Target, a DUF4189 domain-containing protein from Pseudomonadota: METRWGAIATDKESGKVGIFGDMTTRRKAETGAIAQCQRKGGADCKLQLTYYNQCGVLAWGSGKMSTASAPTLEEASELALNECERVGKDCEIFFSDCSYAKKVR

Starting nanobody: QVKLEESGGGLVQAGGSLRLSCAASGSVLDLYDVGWFRQAPGKEREFVADIILSNGNTYYADSVKGRFTIYRDNYKNTVYLQMNSLKPEDTAVYYCNALDKNTLKEYWGQGTQVTVSS

Here is the predicted structure of the unmutated complex.
């Protein structure tokens, strides 16, 4: 099994998000997420989450943003929503990705 | 190298619909996503929507969410933007954009004009 990486970057001021998954290295996932956030118009994009062989999600509500990773999309979504709603409200899943390991033969 | 060719722009009345197409050719397996940006006269170019090619996930700007749908034809290396409930503020040149997953190089189409009249 070969590791696959994903990352989420955000610019909190503008609300722009980059997500870059299924990469063979952490660096590619992280630089890709930042680049994607910037290309969408983010002026101050920063990494929020890096994950491997699992799913990553971003939840966003009233002034609160949360990320989480977990082995399944359902688990990651629950974790992110619960954290977002702990201090915010009207939270939704804005972005999600699953970057699972790939079998190599 | 990747080449992106847009089509489908035109003049439409408010409330109407248009479908834009972006045909990709060249080393298309190197692409991470394909998306759409737009630029109105005197304004900065803004993100509209994109689709991640490996898993089909889609993302939308708030101003178009619920009205626009991005999807791809796996058969033709073509990405579409279905634009419904069009408003005069949707008037812009729409650009197809793609990002190389290894180099992070961006590719842009030539743009297609969308004009929504009241």
């Amino acid at each position: 099994m070969e590791t696959r990486w994903g990352a989420i970057a955000t610019d909190k001021e503008s609300g722009k998000v980059g997500i870059f998954g299924d990469m063979t290295t952490r660096r590619k996932a992280e630089t890709g997420a930042i680049a994607q956030c910037q290309r969408k118009g983010g002026a101050d994009c920063k990494l929020q989450l890096t994950y491997y062989n699992q799913c990553g999600v971003l939840a966003w509500g009233s002034g609160k943003m949360s990320t989480a990773s977990a082995p399944t999309l359902e688990e990651a979504s629950e974790l992110a929503l619960n954290e977002c709603e702990r201090v915010g409200k009207d939270c939704e899943i804005f972005f999600s990705d699953c970057s699972y390991a790939k079998k190599v033969r | 190298q990747v080449k992106l060719e847009e089509s489908g722009g035109g003049l439409v009345q408010a409330g109407g619909s248009l479908r834009l197409s972006c045909a990709a050719s060249g080393s298309v397996l190197d692409l991470y996503d394909v998306g759409w940006f737009r630029q109105a006269p005197g304004k900065e170019r803004e993100f509209v929507a994109d689709i991640i090619l490996s898993n089909g996930n889609t993302y939308y700007a708030d101003s178009v969410k619920g009205r626009f749908t991005i999807y791809r034809d796996n058969y033709k290396n073509t990405v579409y933007l279905q634009m419904n409930s069009l408003k005069p503020e949707d008037t812009a040149v729409y650009y197809c954009n793609a990002l190389d997953k290894n180099t992070l190089k961006e590719y842009w189409g030539q743009g297609t004009q969308v004009t929504v009249s009241s």

The target site spans strands (Ile19 to Met23, Ile93 to Asp97) and a helical face bearing Thr31, Gly32, Ala35, Gln36, Arg39 and Lys40. Numbering is sequential along each chain, and all substitutions are in the binder. Every structure and outcome here is computed, with no experimental confirmation.

Trial 1 makes I52V in CDR2, where Ile52 grazes target Ile19. Put simply, I52V is predicted to make the binder stick more tightly, and it becomes the current lead. Val52 has no steady target contact, so the contacts leave the gain unexplained.

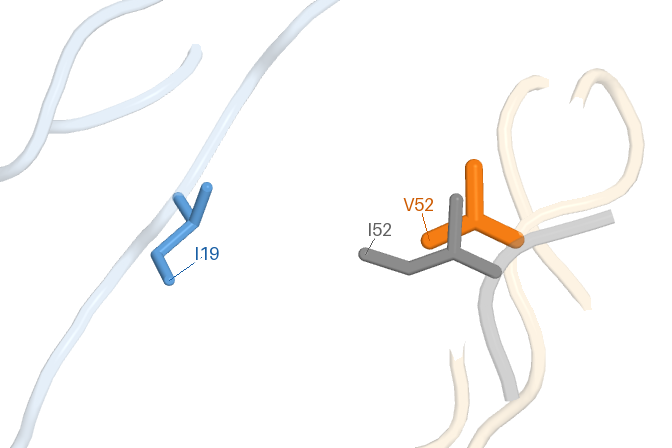
I52V beside target Ile19, with the old side chain gray, the new one orange and target residues blue. In every panel, a dashed line is a polar contact in that particular model; a bond that most other predictions lack is treated as absent in the text.

Trial 2 tries N57R in CDR2, where Asn57 brushes target Ser96 and Asp97. This variant's modelled binding is far weaker than the current lead's. No reliable pose emerges; a long, charged side chain may not fit against this strand.

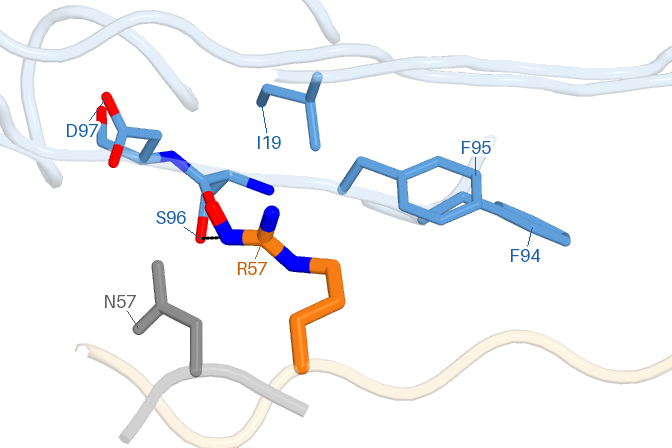
N57R with target Ile19 and Phe94 to Asp97.

Trial 3 makes K101P in CDR3, where Lys101 lightly touches target Phe20. Predicted affinity class: severely compromised. The binder cannot be placed with confidence, perhaps because proline restricts the loop's backbone.

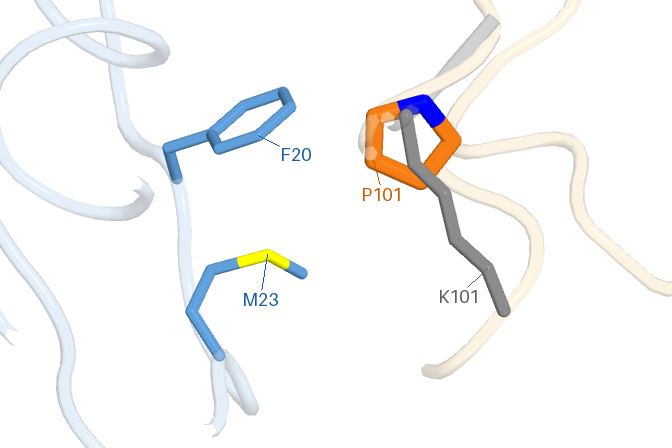
K101P near target Phe20 and Met23.

Trial 4 tests L99Y in CDR3, where Leu99 rests against target Phe20 and Arg39. Following L99Y, the modelled complex shows greatly impaired binding. Its pose is uncertain, and the aromatic ring may be too bulky here.

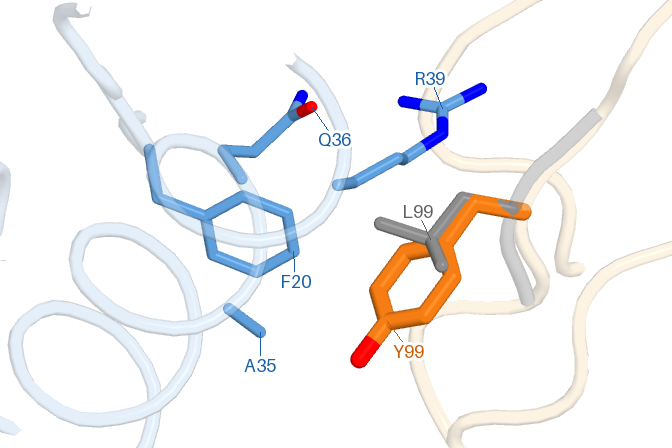
L99Y laid onto the earlier design's pose, with target Phe20, Ala35, Gln36 and Arg39.

Trial 5, N57S, shortens the asparagine bordering target Ser96 and Asp97. The prediction flags an affinity loss. Ser57 holds no steady contact, and binder Tyr59 loses its packing against target Ile19, suggesting that Asn57 helps position that nearby ring.

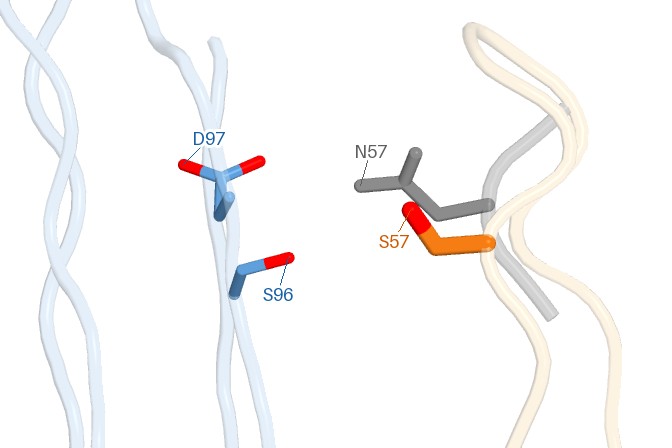
N57S beside target Ser96 and Asp97.

Trial 6 makes Y59R in CDR2. Tyr59 lies against target Ile19 and Phe95 and hydrogen-bonds to the Ser96 backbone. The variant's predicted grip loosens sharply. No dependable pose results; arginine probably suits this hydrophobic patch poorly.

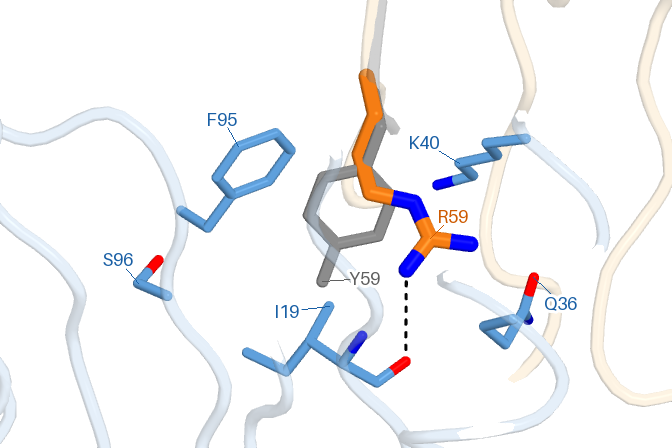
Y59R with target Ile19, Gln36, Lys40, Phe95 and Ser96.

Trial 7, Y59N, puts a small amide in place of the same tyrosine. In short, the binder is expected to stick less tightly. Asn59 still meets target Phe95 but loses Ile19 and the Ser96 hydrogen bond, likely for lack of reach.

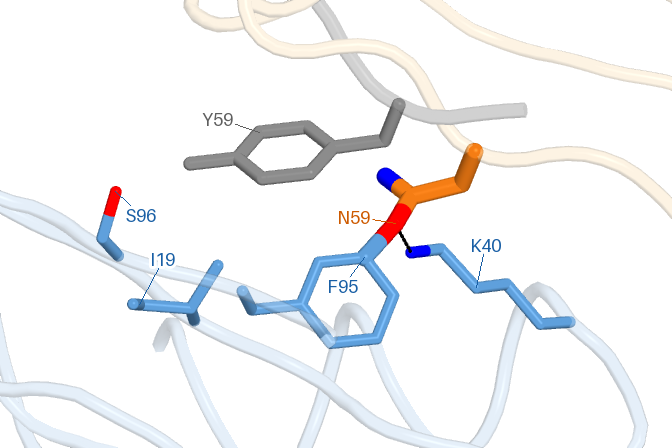
Y59N with target Ile19, Lys40, Phe95 and Ser96.

Trial 8 tests E106D in CDR3, where Glu106 lies along target Arg39 and forms a salt bridge with it. Computed binding is far weaker than that of the current lead. The pose is unresolved, but since aspartate keeps the charge, its shorter length is the likely problem.

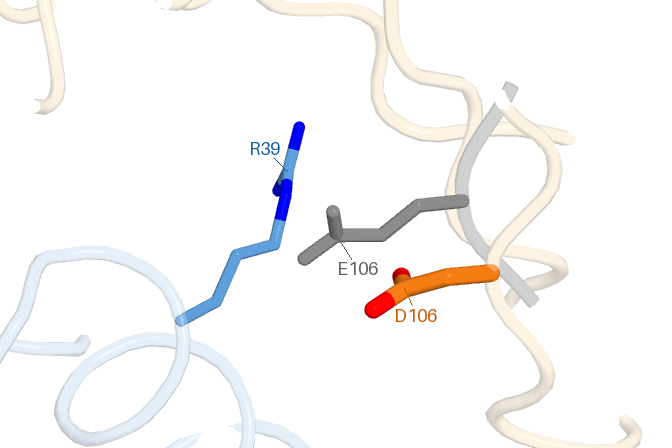
E106D beside target Arg39.

Trial 9 makes D33Y in CDR1, where Asp33 hydrogen-bonds to target Gln36 and salt-bridges to Arg39. Predicted affinity is classed as compromised. Tyr33 packs against and hydrogen-bonds to both residues, and the backbone of binder Asn102 gains a hydrogen bond to target Lys28. However, the salt bridge goes, binder Leu99 leaves target Arg39, and binder Leu104 leaves target Thr31 and Gly32. The ring may gain its contacts by displacing CDR3.

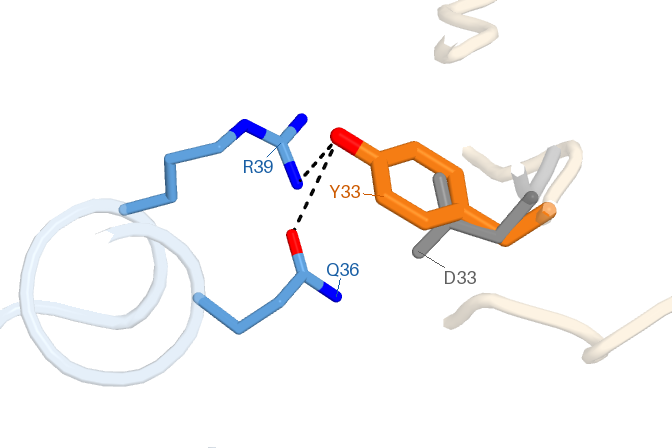
D33Y with target Gln36 and Arg39.

Trial 10 tries L104M in CDR3, where Leu104 sits against target Phe20, Thr31 and Gly32. After this substitution, predicted binding is badly impaired. No trustworthy pose is found. Leucine's branched shape may matter where strand meets helix, since methionine is also hydrophobic.

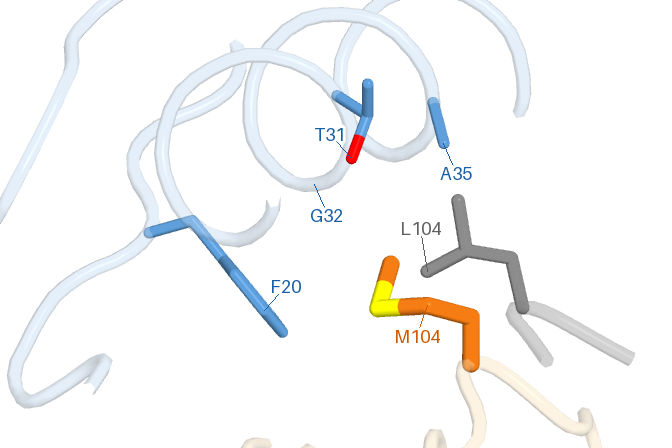
L104M with target Phe20, Thr31, Gly32 and Ala35.

Trial 11 combines Y32Q/D33E in CDR1. Tyr32 contacts target Phe20 and Met23 and hydrogen-bonds to the Gly21 backbone, while binder Asp33 engages target Gln36 and Arg39. Flag on the pair: a large predicted affinity loss. The placement is uncertain, and the missing ring, the longer acid or both could be responsible.

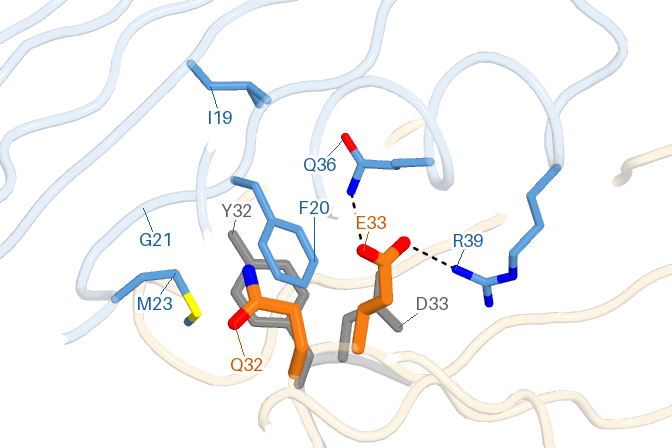
Y32Q/D33E with target Ile19, Phe20, Gly21, Met23, Gln36 and Arg39.

Trial 12, E106Q, neutralizes the glutamate that packs and pairs with target Arg39. The modelled grip tightens greatly, and the current lead becomes I52V/E106Q. Gln106 keeps the packing without the salt bridge. Together with E106D, this suggests that length matters more than charge here. With binder Asp33 already beside that arginine, another acid may not repay the cost of shedding its water.

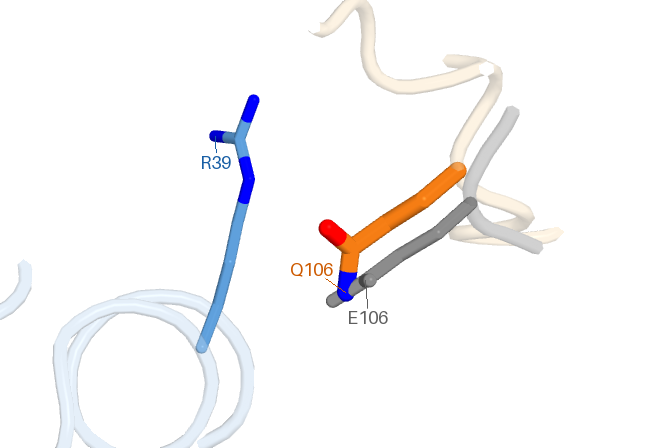
E106Q beside target Arg39.

Trial 13, Y59I, replaces the tyrosine contacting target Ile19, Phe95 and the Ser96 backbone. Put simply, the binder is predicted to hold less tightly. Ile59 retains only target Phe95, so hydrophobicity alone seems unable to replace tyrosine's span and hydroxyl.

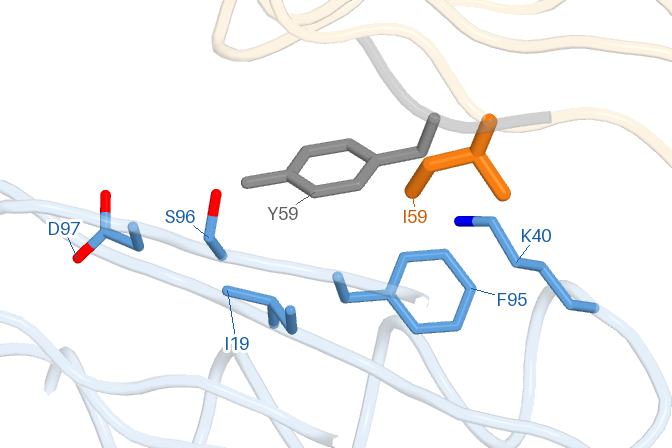
Y59I with target Ile19, Lys40, Phe95, Ser96 and Asp97.

Trial 14 makes L99Q; in the current lead, Leu99 nestles against target Phe20 and Gln36. This variant's computed binding is far weaker, with no convincing pose. Alongside L99Y, that points to a need for a compact, nonpolar side chain.

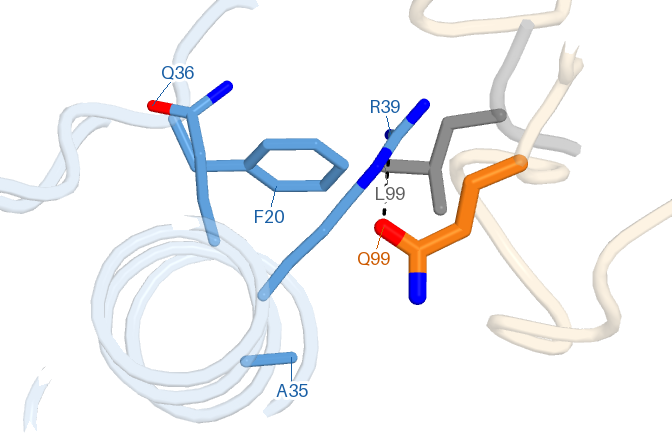
L99Q with target Phe20, Ala35, Gln36 and Arg39.

Trial 15 tests N102D in CDR3, where Asn102 hydrogen-bonds to target Lys28. Predicted affinity class: essentially unaltered, and the substitution is not kept. Asp102 forms a salt bridge with the same lysine, apparently an even trade.

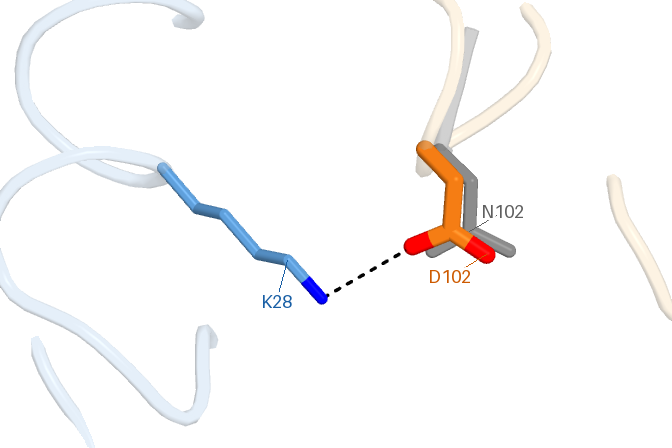
N102D beside target Lys28.

Trial 16 combines V34I/K101R. Val34 in CDR1 has no steady target contact, and Lys101 skims target Phe20 and Met23. Following V34I/K101R, the modelled complex shows improved binding, and both join the current lead. Ile34 grazes target Arg39, while binder Arg101 packs against target Phe20 and hydrogen-bonds to the Gly21 backbone. Binder Tyr32 gives up those same contacts, along with target Met23.

Elsewhere, new hydrogen bonds join the binder's Asp33 backbone to target Arg39 and binder Asp50 to target Gln36, and binder Leu104 reaches target Ala35. Arginine may take over the tyrosine's role as the binder settles against the helix, but neither substitution can be credited alone.

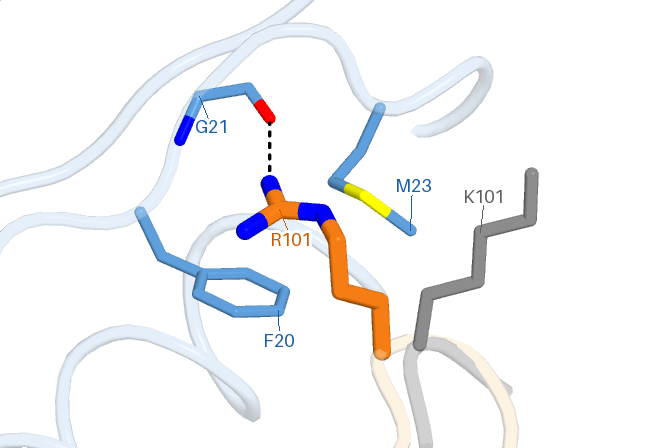
K101R with target Phe20, Gly21 and Met23.

Trial 17 combines V52F/D100G, at CDR2 and CDR3 positions with no steady target contact. The prediction flags a large affinity loss. Phe52 meets target Ile19, Gly100 makes no stable contact, and binder Tyr32 regains its former partners. The binder's Asp33 backbone loses target Arg39, and binder Asp50 loses target Gln36 and Arg39. Added bulk, a more flexible loop or both may draw the binder off the helix.

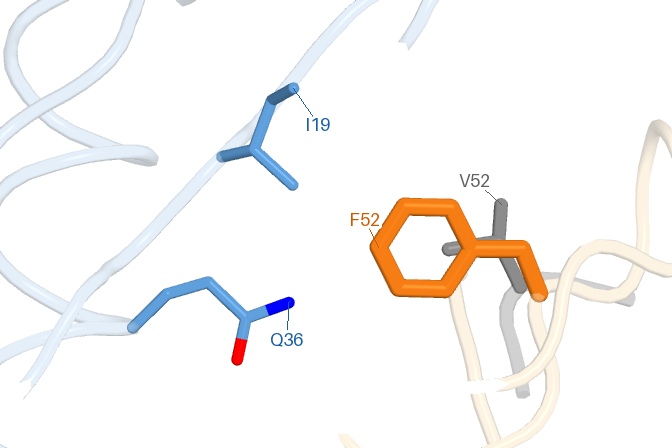
V52F with target Ile19 and Gln36.

Trial 18, R101Y, replaces the arginine contacting target Phe20 and the Gly21 backbone. The predicted grip loosens greatly. Tyr101 only brushes target Phe20 and Met23, and binder Tyr32 returns to that strand. Hydrogen bonds from the binder's Asp33 backbone, Asp50 and Asn57 to target Arg39, Gln36 and Asp97, respectively, disappear. Binder Arg101 thus appears to support the wider arrangement.

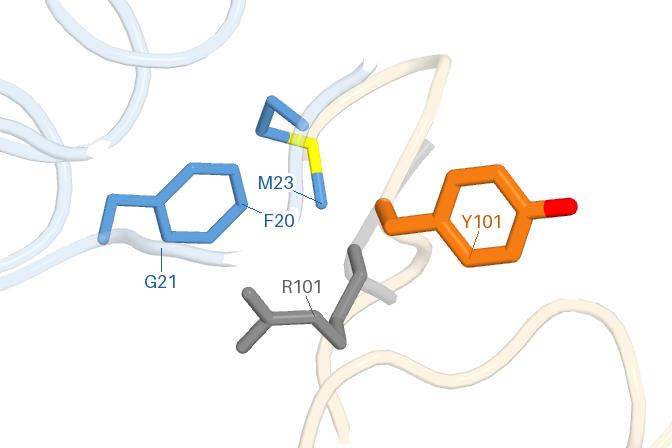
R101Y with target Phe20, Gly21 and Met23.

The best design overall is V34I/I52V/K101R/E106Q, with a confidently modelled interface and far stronger predicted binding than the start: QVKLEESGGGLVQAGGSLRLSCAASGSVLDLYDIGWFRQAPGKEREFVADIVLSNGNTYYADSVKGRFTIYRDNYKNTVYLQMNSLKPEDTAVYYCNALDRNTLKQYWGQGTQVTVSS

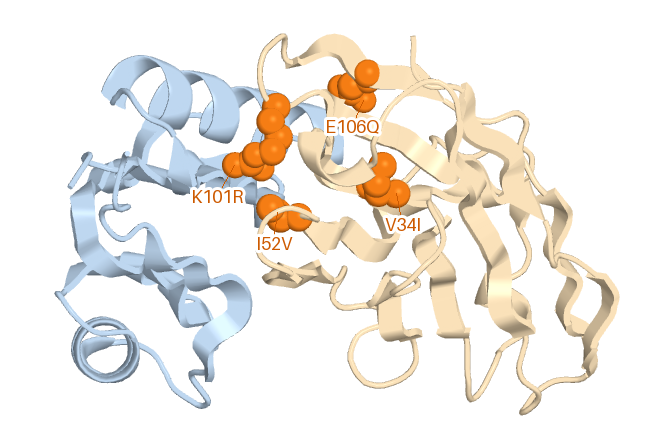
The final complex, target pale blue and binder pale orange, with side chains that differ from the start as orange spheres.

The predictions favor a binder that surrounds the target's Gln36, Arg39 and Lys40. Binder Asp33, Asp50 and Asn97 supply polar partners, framework Phe37 and Phe47 supply packing, and position 106 does best with glutamine, neutral but as long as glutamate. Leucines at binder positions 99 and 104 fit against the helix, the latter also reaching target Phe20. On the strands, the predictions favor binder Tyr59 across target Ile19, Phe95 and Ser96, binder Asn57 beside target Asp97, and binder Arg101, adopted together with Ile34, at target Phe20 and Gly21. A small valine is preferred at binder position 52.

The binder changes they disfavor are a shorter acid at 106, a bulky or polar residue at 99, methionine at 104, proline or tyrosine at 101, tyrosine at 33, and every replacement tried at 57 and 59. An added contact or salt bridge does not by itself improve predicted binding, particularly when contacts along the target helix are lost in exchange.